# Substitutions in a minibinder against a DUF2892 domain-containing protein

Target, a DUF2892 domain-containing protein or one domain of it: MALAETPYRVAEHTVDEVNWRIEEEMRERLRHYALYPEKIDQRLQELDEEWDIERTLEANAASLSLVGLTLGLAVNRKFLLFPVAISAFLLQHAIQGWCPPIPLFRRLGVRTQREIETERIALKILRSDFDEISHDVHPATVVNAVHR

Starting binder, 74 residues: SPHHSEEEARRQLAIALAKAAKAYQQFVFSQLEKRTESAGLSPEEHEETMREIRAIASGILDFISGLIEAAEAQ

The binder lays two helices across a mostly helical site. One part is largely nonpolar and runs along target residues 59 to 75, with Asn60, Ser63 and Thr70 offering hydrogen bonds. The other is rich in charge, with target Glu25, Arg29, Arg43, Glu49 and Arg107 accompanying the hydrophobic Trp51 and Leu108.

All structures and outcomes here are computed, each effect coming from a comparison of predicted interfaces and none from measurement. Each candidate is built on and compared with the reference, the best design so far, which is initially the starting binder.

## Val28Leu

With Val28Leu, predicted binding ends up far worse. In the reference, this first-helix valine rests against target Trp51 and Ala59. The candidate cannot be placed reliably, so its contacts are unknown, but leucine's longer reach may fit that space poorly.

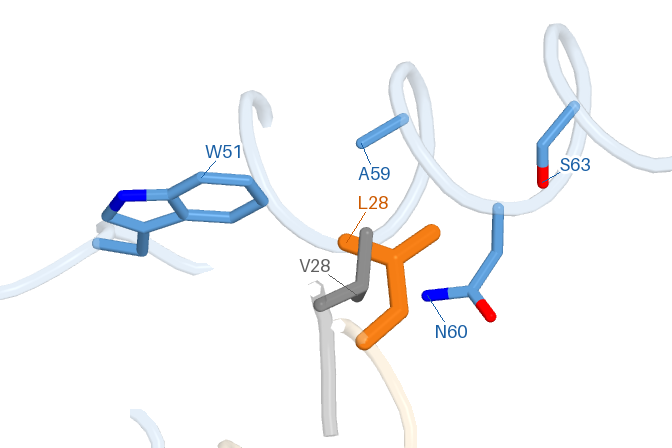
Val28Leu beside target Trp51, Ala59, Asn60 and Ser63, with the old side chain gray, the new one orange and target residues blue. Only one of the repeated predictions is pictured each time, with dashes for its possible hydrogen bonds; a bond that most other predictions lack is treated as absent in the text.

## Gln25Phe and Leu32Ile

The Gln25Phe and Leu32Ile candidate is predicted to bind far less strongly. On the binder's first helix, Gln25 hydrogen-bonds to target Asn60 and Ser63, while Leu32 only grazes target Thr56 and Val110. No dependable binding arrangement emerges. Phenylalanine cannot make glutamine's hydrogen bonds, a plausible cost, though either substitution could contribute.

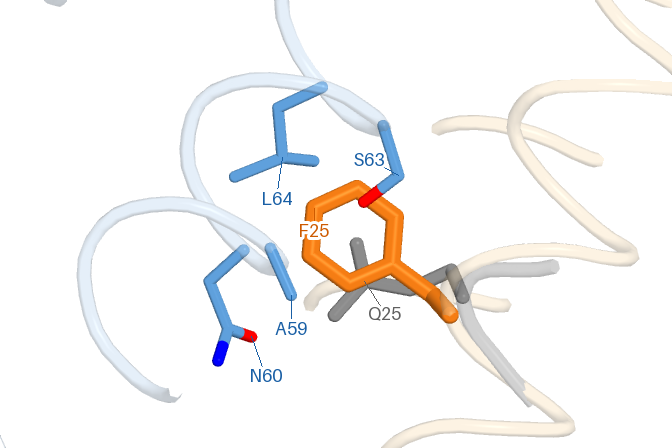
Gln25Phe, laid onto the earlier design's pose, near target Ala59, Asn60, Ser63 and Leu64.

## Phe63Met

Phe63Met gives a binder expected to bind more weakly than the reference. The second-helix phenylalanine lies against target Phe82. A flexible methionine may be a poor replacement for the ring, although the candidate's placement is too uncertain to show this.

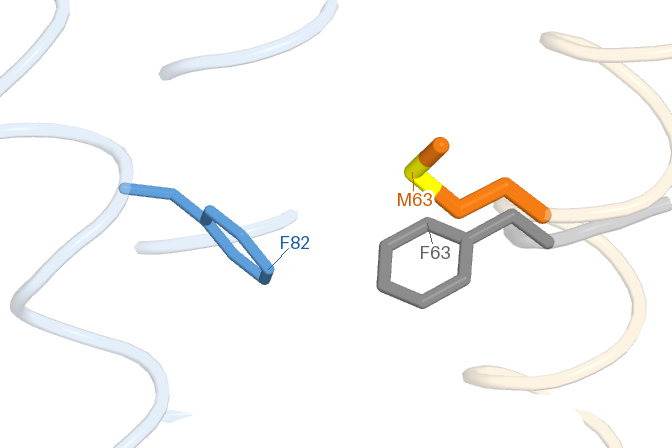
Phe63Met beside target Phe82.

## Gln25Thr and Val28Ile

Carrying Gln25Thr and Val28Ile, the binder is greatly impaired in modelled binding. Threonine may be too short to reach target Asn60 and Ser63 as glutamine does, and isoleucine adds bulk near target Trp51 and Ala59. The new contacts are unresolved, and this pairing does not separate the effects.

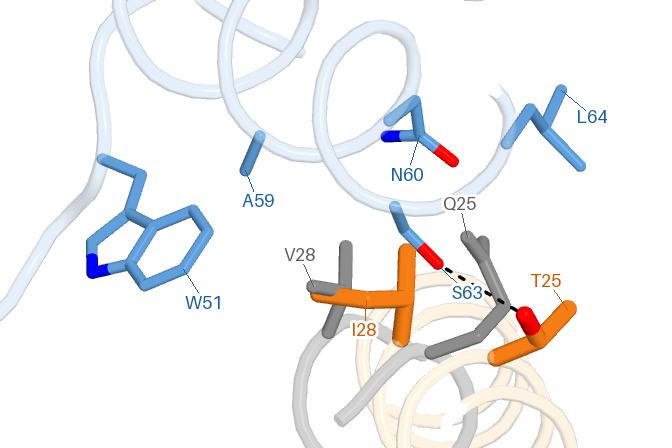
Gln25Thr and Val28Ile near target Trp51, Ala59, Asn60 and Ser63.

## Gln25Asp and Ile64Trp

As for Gln25Asp with Ile64Trp, computed binding comes out far worse. Aspartate puts a shorter, charged group opposite target Asn60 and Ser63. On the second helix, a bulky tryptophan replaces the isoleucine that meets target Leu64 and Val67. Either could disturb the fit, and there is no trustworthy complex to inspect.

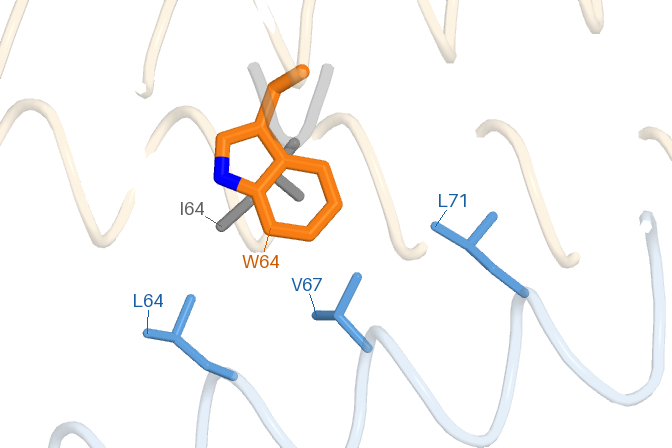
Ile64Trp near target Leu64, Val67 and Leu71.

## Ala18Ile and Phe29Ala

The Ala18Ile and Phe29Ala candidate is expected to bind much less strongly. In the reference's first helix, Ala18 sits against target Leu71 and Phe29 brushes target Asn60. Crowding at the first position or lost support at the second might be responsible, but the candidate's position on the target is unclear.

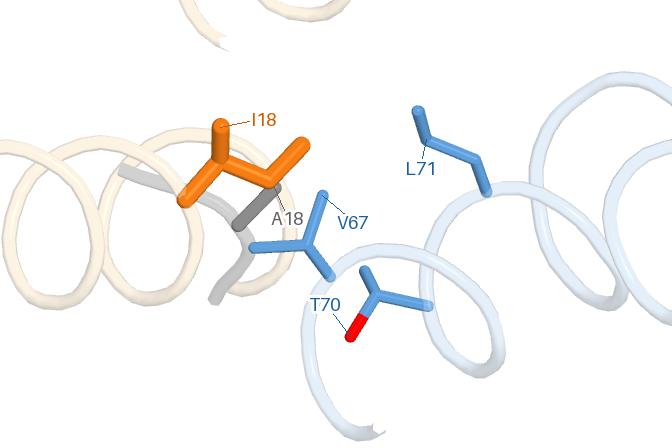
Ala18Ile near target Val67, Thr70 and Leu71.

## Arg35Ser and Leu67Val

Arg35Ser with Leu67Val yields far weaker predicted binding than the reference. Binder Arg35, on the first helix, contacts target Glu50 and hydrogen-bonds to the backbone of target Leu108 and Gly109. Binder Leu67, on the second, meets target Phe79 and Phe82. Both replacements are shorter and may give up contact, though no reliable structure confirms it.

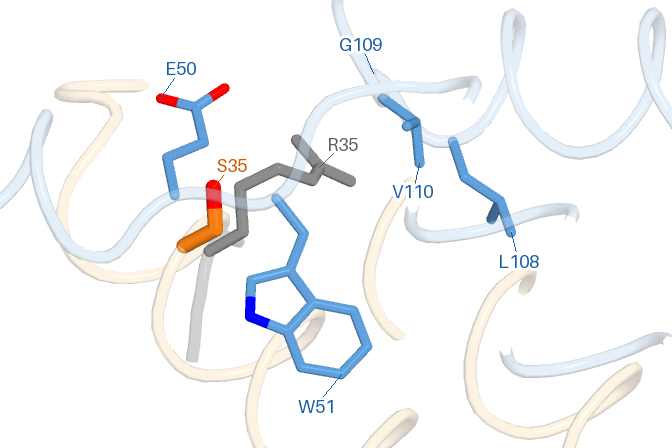
Arg35Ser near target Glu50, Leu108 and Gly109.

## Gln74Phe

Carrying Gln74Phe, the binder falls far below the reference in computed binding. Its last residue originally just skims target Val75, and with phenylalanine there the complex becomes uncertain. So marginal a contact does not explain the loss.

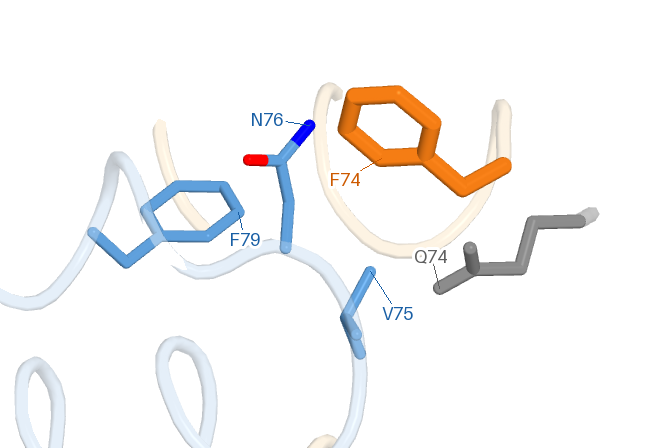
Gln74Phe near target Val75, Asn76 and Phe79.

## Leu41Phe

With Leu41Phe, modelled binding ends up much worse, leaving the starting binder as the reference. Leu41 lies in the loop between the binder's helices and leans on target Glu25. The candidate has no well-defined placement, perhaps because the turn accommodates a rigid ring poorly.

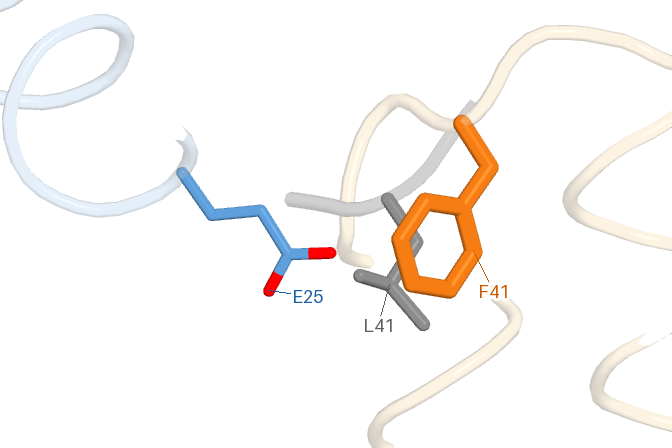
Leu41Phe beside target Glu25.

## Ser38Arg

The Ser38Arg candidate is predicted to bind more strongly and becomes the reference. Near the end of the first helix, serine contributes a backbone hydrogen bond to target Arg43. Arginine keeps it, lies along target Glu46 and forms a salt bridge with target Glu49.

Binder Lys34 gives up its own bridge to that glutamate, and binder Phe63 and Leu67 lose contact with target Phe82 and Phe79, respectively. A long, positive side chain apparently suits this acidic patch enough to outweigh those losses.

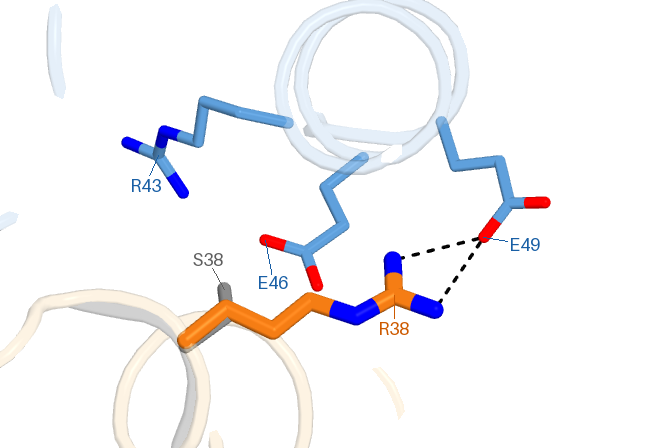
Ser38Arg near target Arg43, Glu46 and Glu49.

## Arg35Asn and Thr49Arg

Arg35Asn with Thr49Arg gives stronger computed binding than the reference, and both are carried forward. Binder Asn35 still touches target Glu50 but loses arginine's hydrogen bonds to the backbone of target Leu108 and Gly109. On the second helix, where threonine hardly reaches target Leu108, Arg49 settles against it and forms a salt bridge with target Glu25.

Nonpolar contacts also shift, with binder Phe63 returning to target Phe82. The new bridge is a plausible source of the gain, but this comparison cannot divide the credit.

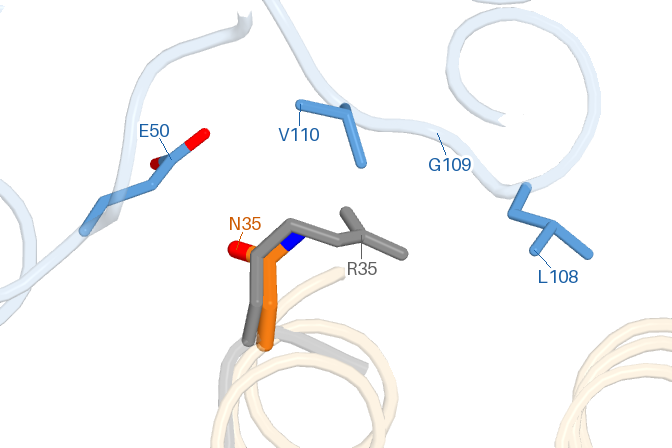
Arg35Asn near target Glu50, Leu108, Gly109 and Val110.

## Gln25Phe

Carrying Gln25Phe alone, the binder is impaired in predicted binding. The ring lies against target Asn60, Ser63 and Leu64, but glutamine's hydrogen bonds to the first two are gone. Nonpolar contact seems not to compensate for leaving these polar groups without their partner.

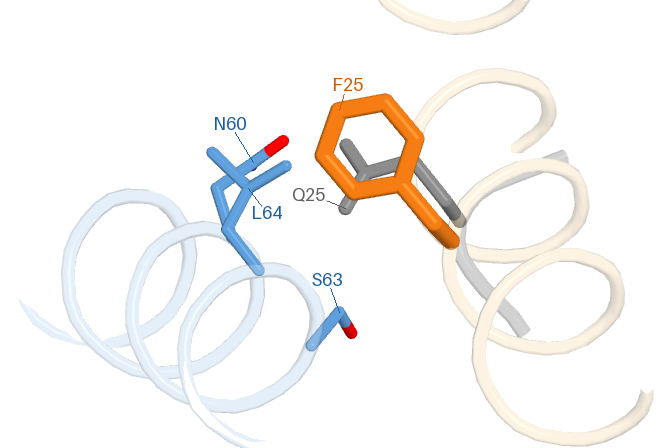
Gln25Phe near target Asn60, Ser63 and Leu64.

## Arg49Met

As for Arg49Met, expected binding ends up far worse. Methionine preserves the contact with target Leu108 but cannot form the salt bridge with target Glu25. With no other contact changing, this suggests that arginine's charge supplies much of its value here.

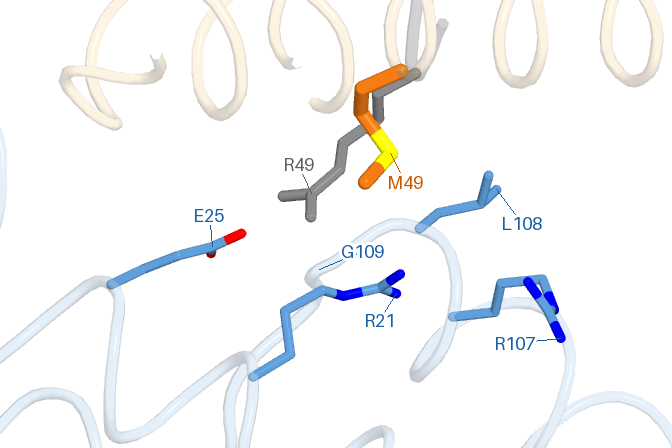
Arg49Met near target Arg21, Glu25 and Leu108.

## Arg10Leu and Ala21Thr

The Arg10Leu and Ala21Thr candidate is modelled as binding less strongly. Early in the first helix, position 10 only grazes target Ala74 with either side chain. Position 21 trades target Leu66 for Val67, while binder Ile64 loses target Val67 amid other shifts. Threonine's branch may crowd the interface, though its effect is not isolated.

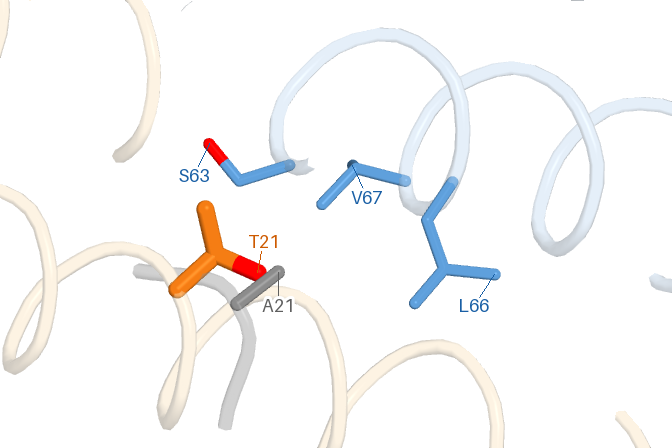
Ala21Thr near target Ser63, Leu66 and Val67.

## Ala21Glu

Ala21Glu gives a binder predicted to bind more weakly than the reference. In place of alanine's contact with target Leu66, glutamate touches target Leu64 and Val67 and hydrogen-bonds to target Ser63. Binder Gln25 loses its own bond to that serine. The larger side chain appears to compete with an existing interaction while bringing charge to a mostly nonpolar surface.

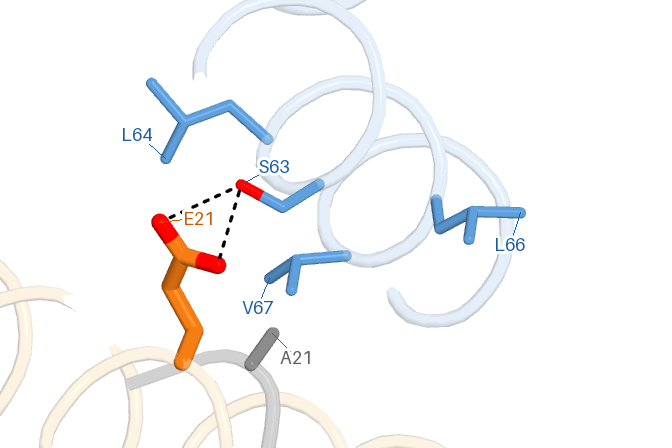
Ala21Glu near target Ser63, Leu64, Leu66 and Val67.

## Val28Ile and Ile64Leu

Carrying Val28Ile and Ile64Leu, the binder is essentially unchanged in computed binding, and neither is kept. Binder Ile28 retains target Trp51 and adds target Ala59 and Asn60. Binder position 64 meets target Leu64 and Val67 as before. This tolerance hints that Gln25Thr is the costlier half of the earlier pair with Val28Ile, although the backgrounds differ.

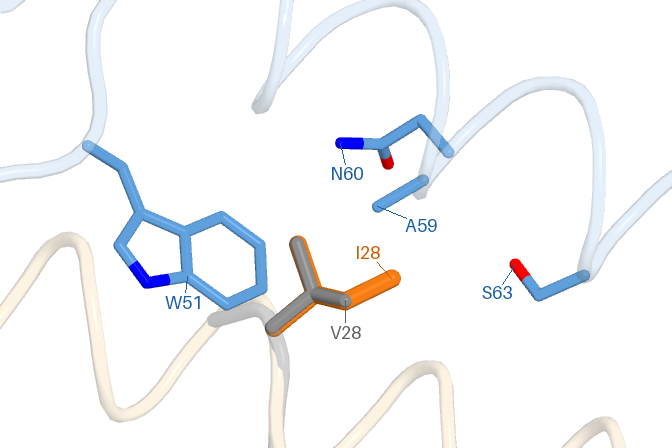
Val28Ile near target Trp51, Ala59, Asn60 and Ser63.

## Gln25Trp and Arg38Asn

With Gln25Trp and Arg38Asn, predicted binding comes out far worse. Tryptophan keeps a hydrogen bond to target Ser63 but not to Asn60. Asparagine retains the contacts with target Arg43 and Glu46 but drops the bridge to target Glu49, which returns to binder Lys34. Each substitution removes a polar interaction, so both may contribute.

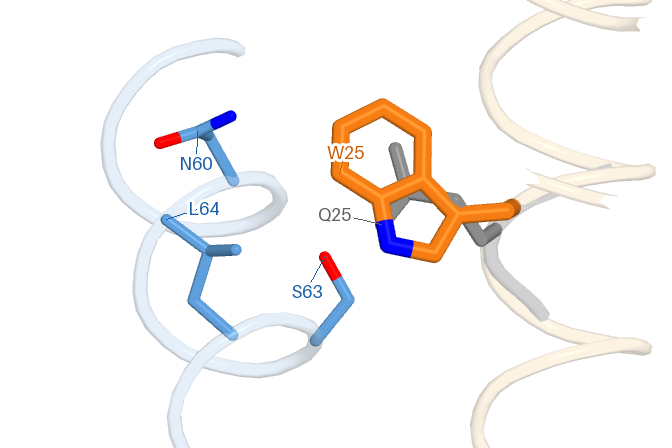
Gln25Trp near target Asn60, Ser63 and Leu64.

## Ala21Gly and Tyr24Gly

The Ala21Gly and Tyr24Gly candidate is expected to bind far more strongly and becomes the reference. Before the change, binder Ala21 meets target Leu66, and binder Tyr24 meets target Ala59 and Ser63. The glycines make only faint contact, and binder Phe27 and Val28 lose target Trp51.

The gains lie earlier in the first helix. Binder Leu13 reaches target Leu73, binder Leu17 reaches target Leu69, and binder Ala14 forms a backbone hydrogen bond to target Thr70. Glycine usually destabilizes a helix, but removing bulk may let this one settle better along the target. The gain belongs to the pair, since neither is tested alone.

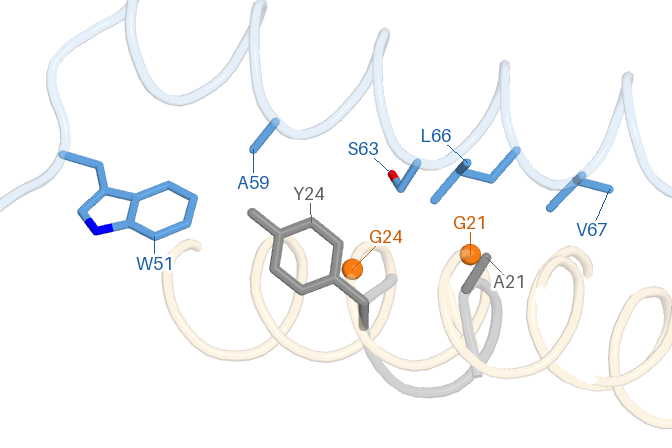
Ala21Gly and Tyr24Gly near target Ala59, Ser63, Leu66 and Val67.

## Ala71Leu

Ala71Leu gives stronger modelled binding than the reference and is kept. Near the end of the second helix, the reference's alanine has no consistent partner. Leucine reaches target Ala74, and binder Leu67 gains contact with target Thr70. The longer side chain probably extends the nonpolar interface at its edge.

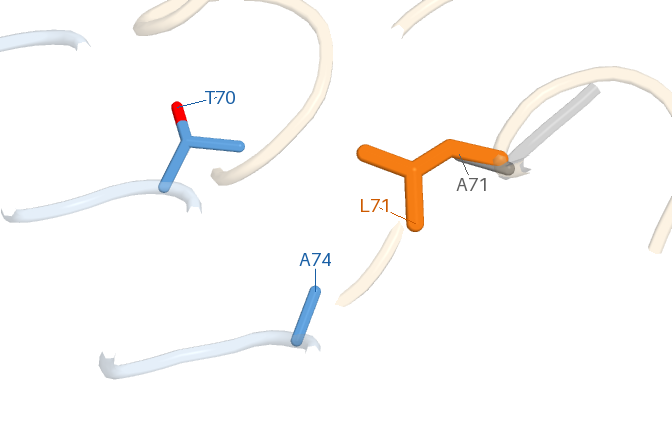
Ala71Leu near target Thr70 and Ala74.

## The best design

The best design carries Ala21Gly, Tyr24Gly, Arg35Asn, Ser38Arg, Thr49Arg and Ala71Leu. It is predicted to bind far better than the starting binder, with a confidently modelled interface.

Final sequence: SPHHSEEEARRQLAIALAKAGKAGQQFVFSQLEKNTERAGLSPEEHEERMREIRAIASGILDFISGLIEALEAQ

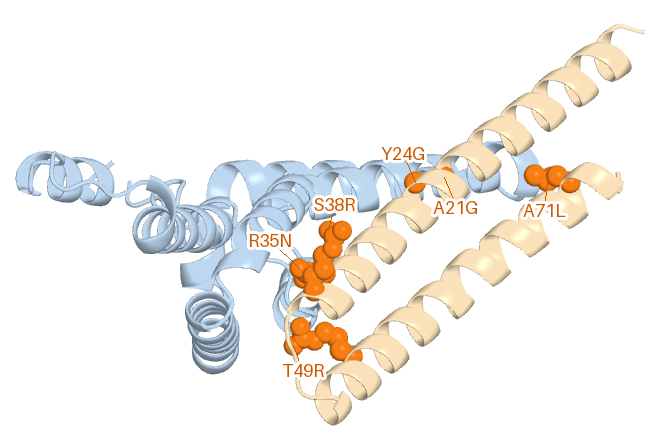
The whole final complex, with the target pale blue, the binder pale orange and side chains that differ from the start as orange spheres.

## What this target wants from a binder

In the charged part of the site, the predictions favor arginine at binder position 38, facing target Glu46 and Glu49, and at position 49, facing target Glu25 and Leu108. Hydrophobic contact alone is a poor replacement at the latter. Binder Glu45 and Glu52 pair with target Arg21 and Arg107, and binder Ile53 and Ile56 cover target Leu108 and Leu104, though these positions are untested. Asparagine is accepted at binder position 35, where it hydrogen-bonds to the backbone of target Gly109 in the final complex.

At the centre, the predictions favor glutamine at binder position 25, bonding to both Asn60 and Ser63 of the target. They also favor glycines together at binder positions 21 and 24, with binder Leu13, Ala14, Leu17 and Ala18 lying along target Leu69, Thr70 and Leu73. Valine suits binder position 28, and isoleucine is tolerated there alongside Ile64Leu. Binder positions 63, 64, 67 and 71 supply hydrophobic side chains to the surface formed by target Val67, Thr70, Leu71 and Ala74, with phenylalanine preferred to methionine at 63 and leucine to alanine at 71.

The single substitutions also argue against glutamate at binder position 21, leucine at 28, and phenylalanine at 25, 41 or 74. Added contact does not by itself improve predicted binding. The favored design keeps its central hydrogen bonds, stays small opposite target Ser63 and Leu66, and uses longer side chains to reach the acidic patches and the nonpolar edge.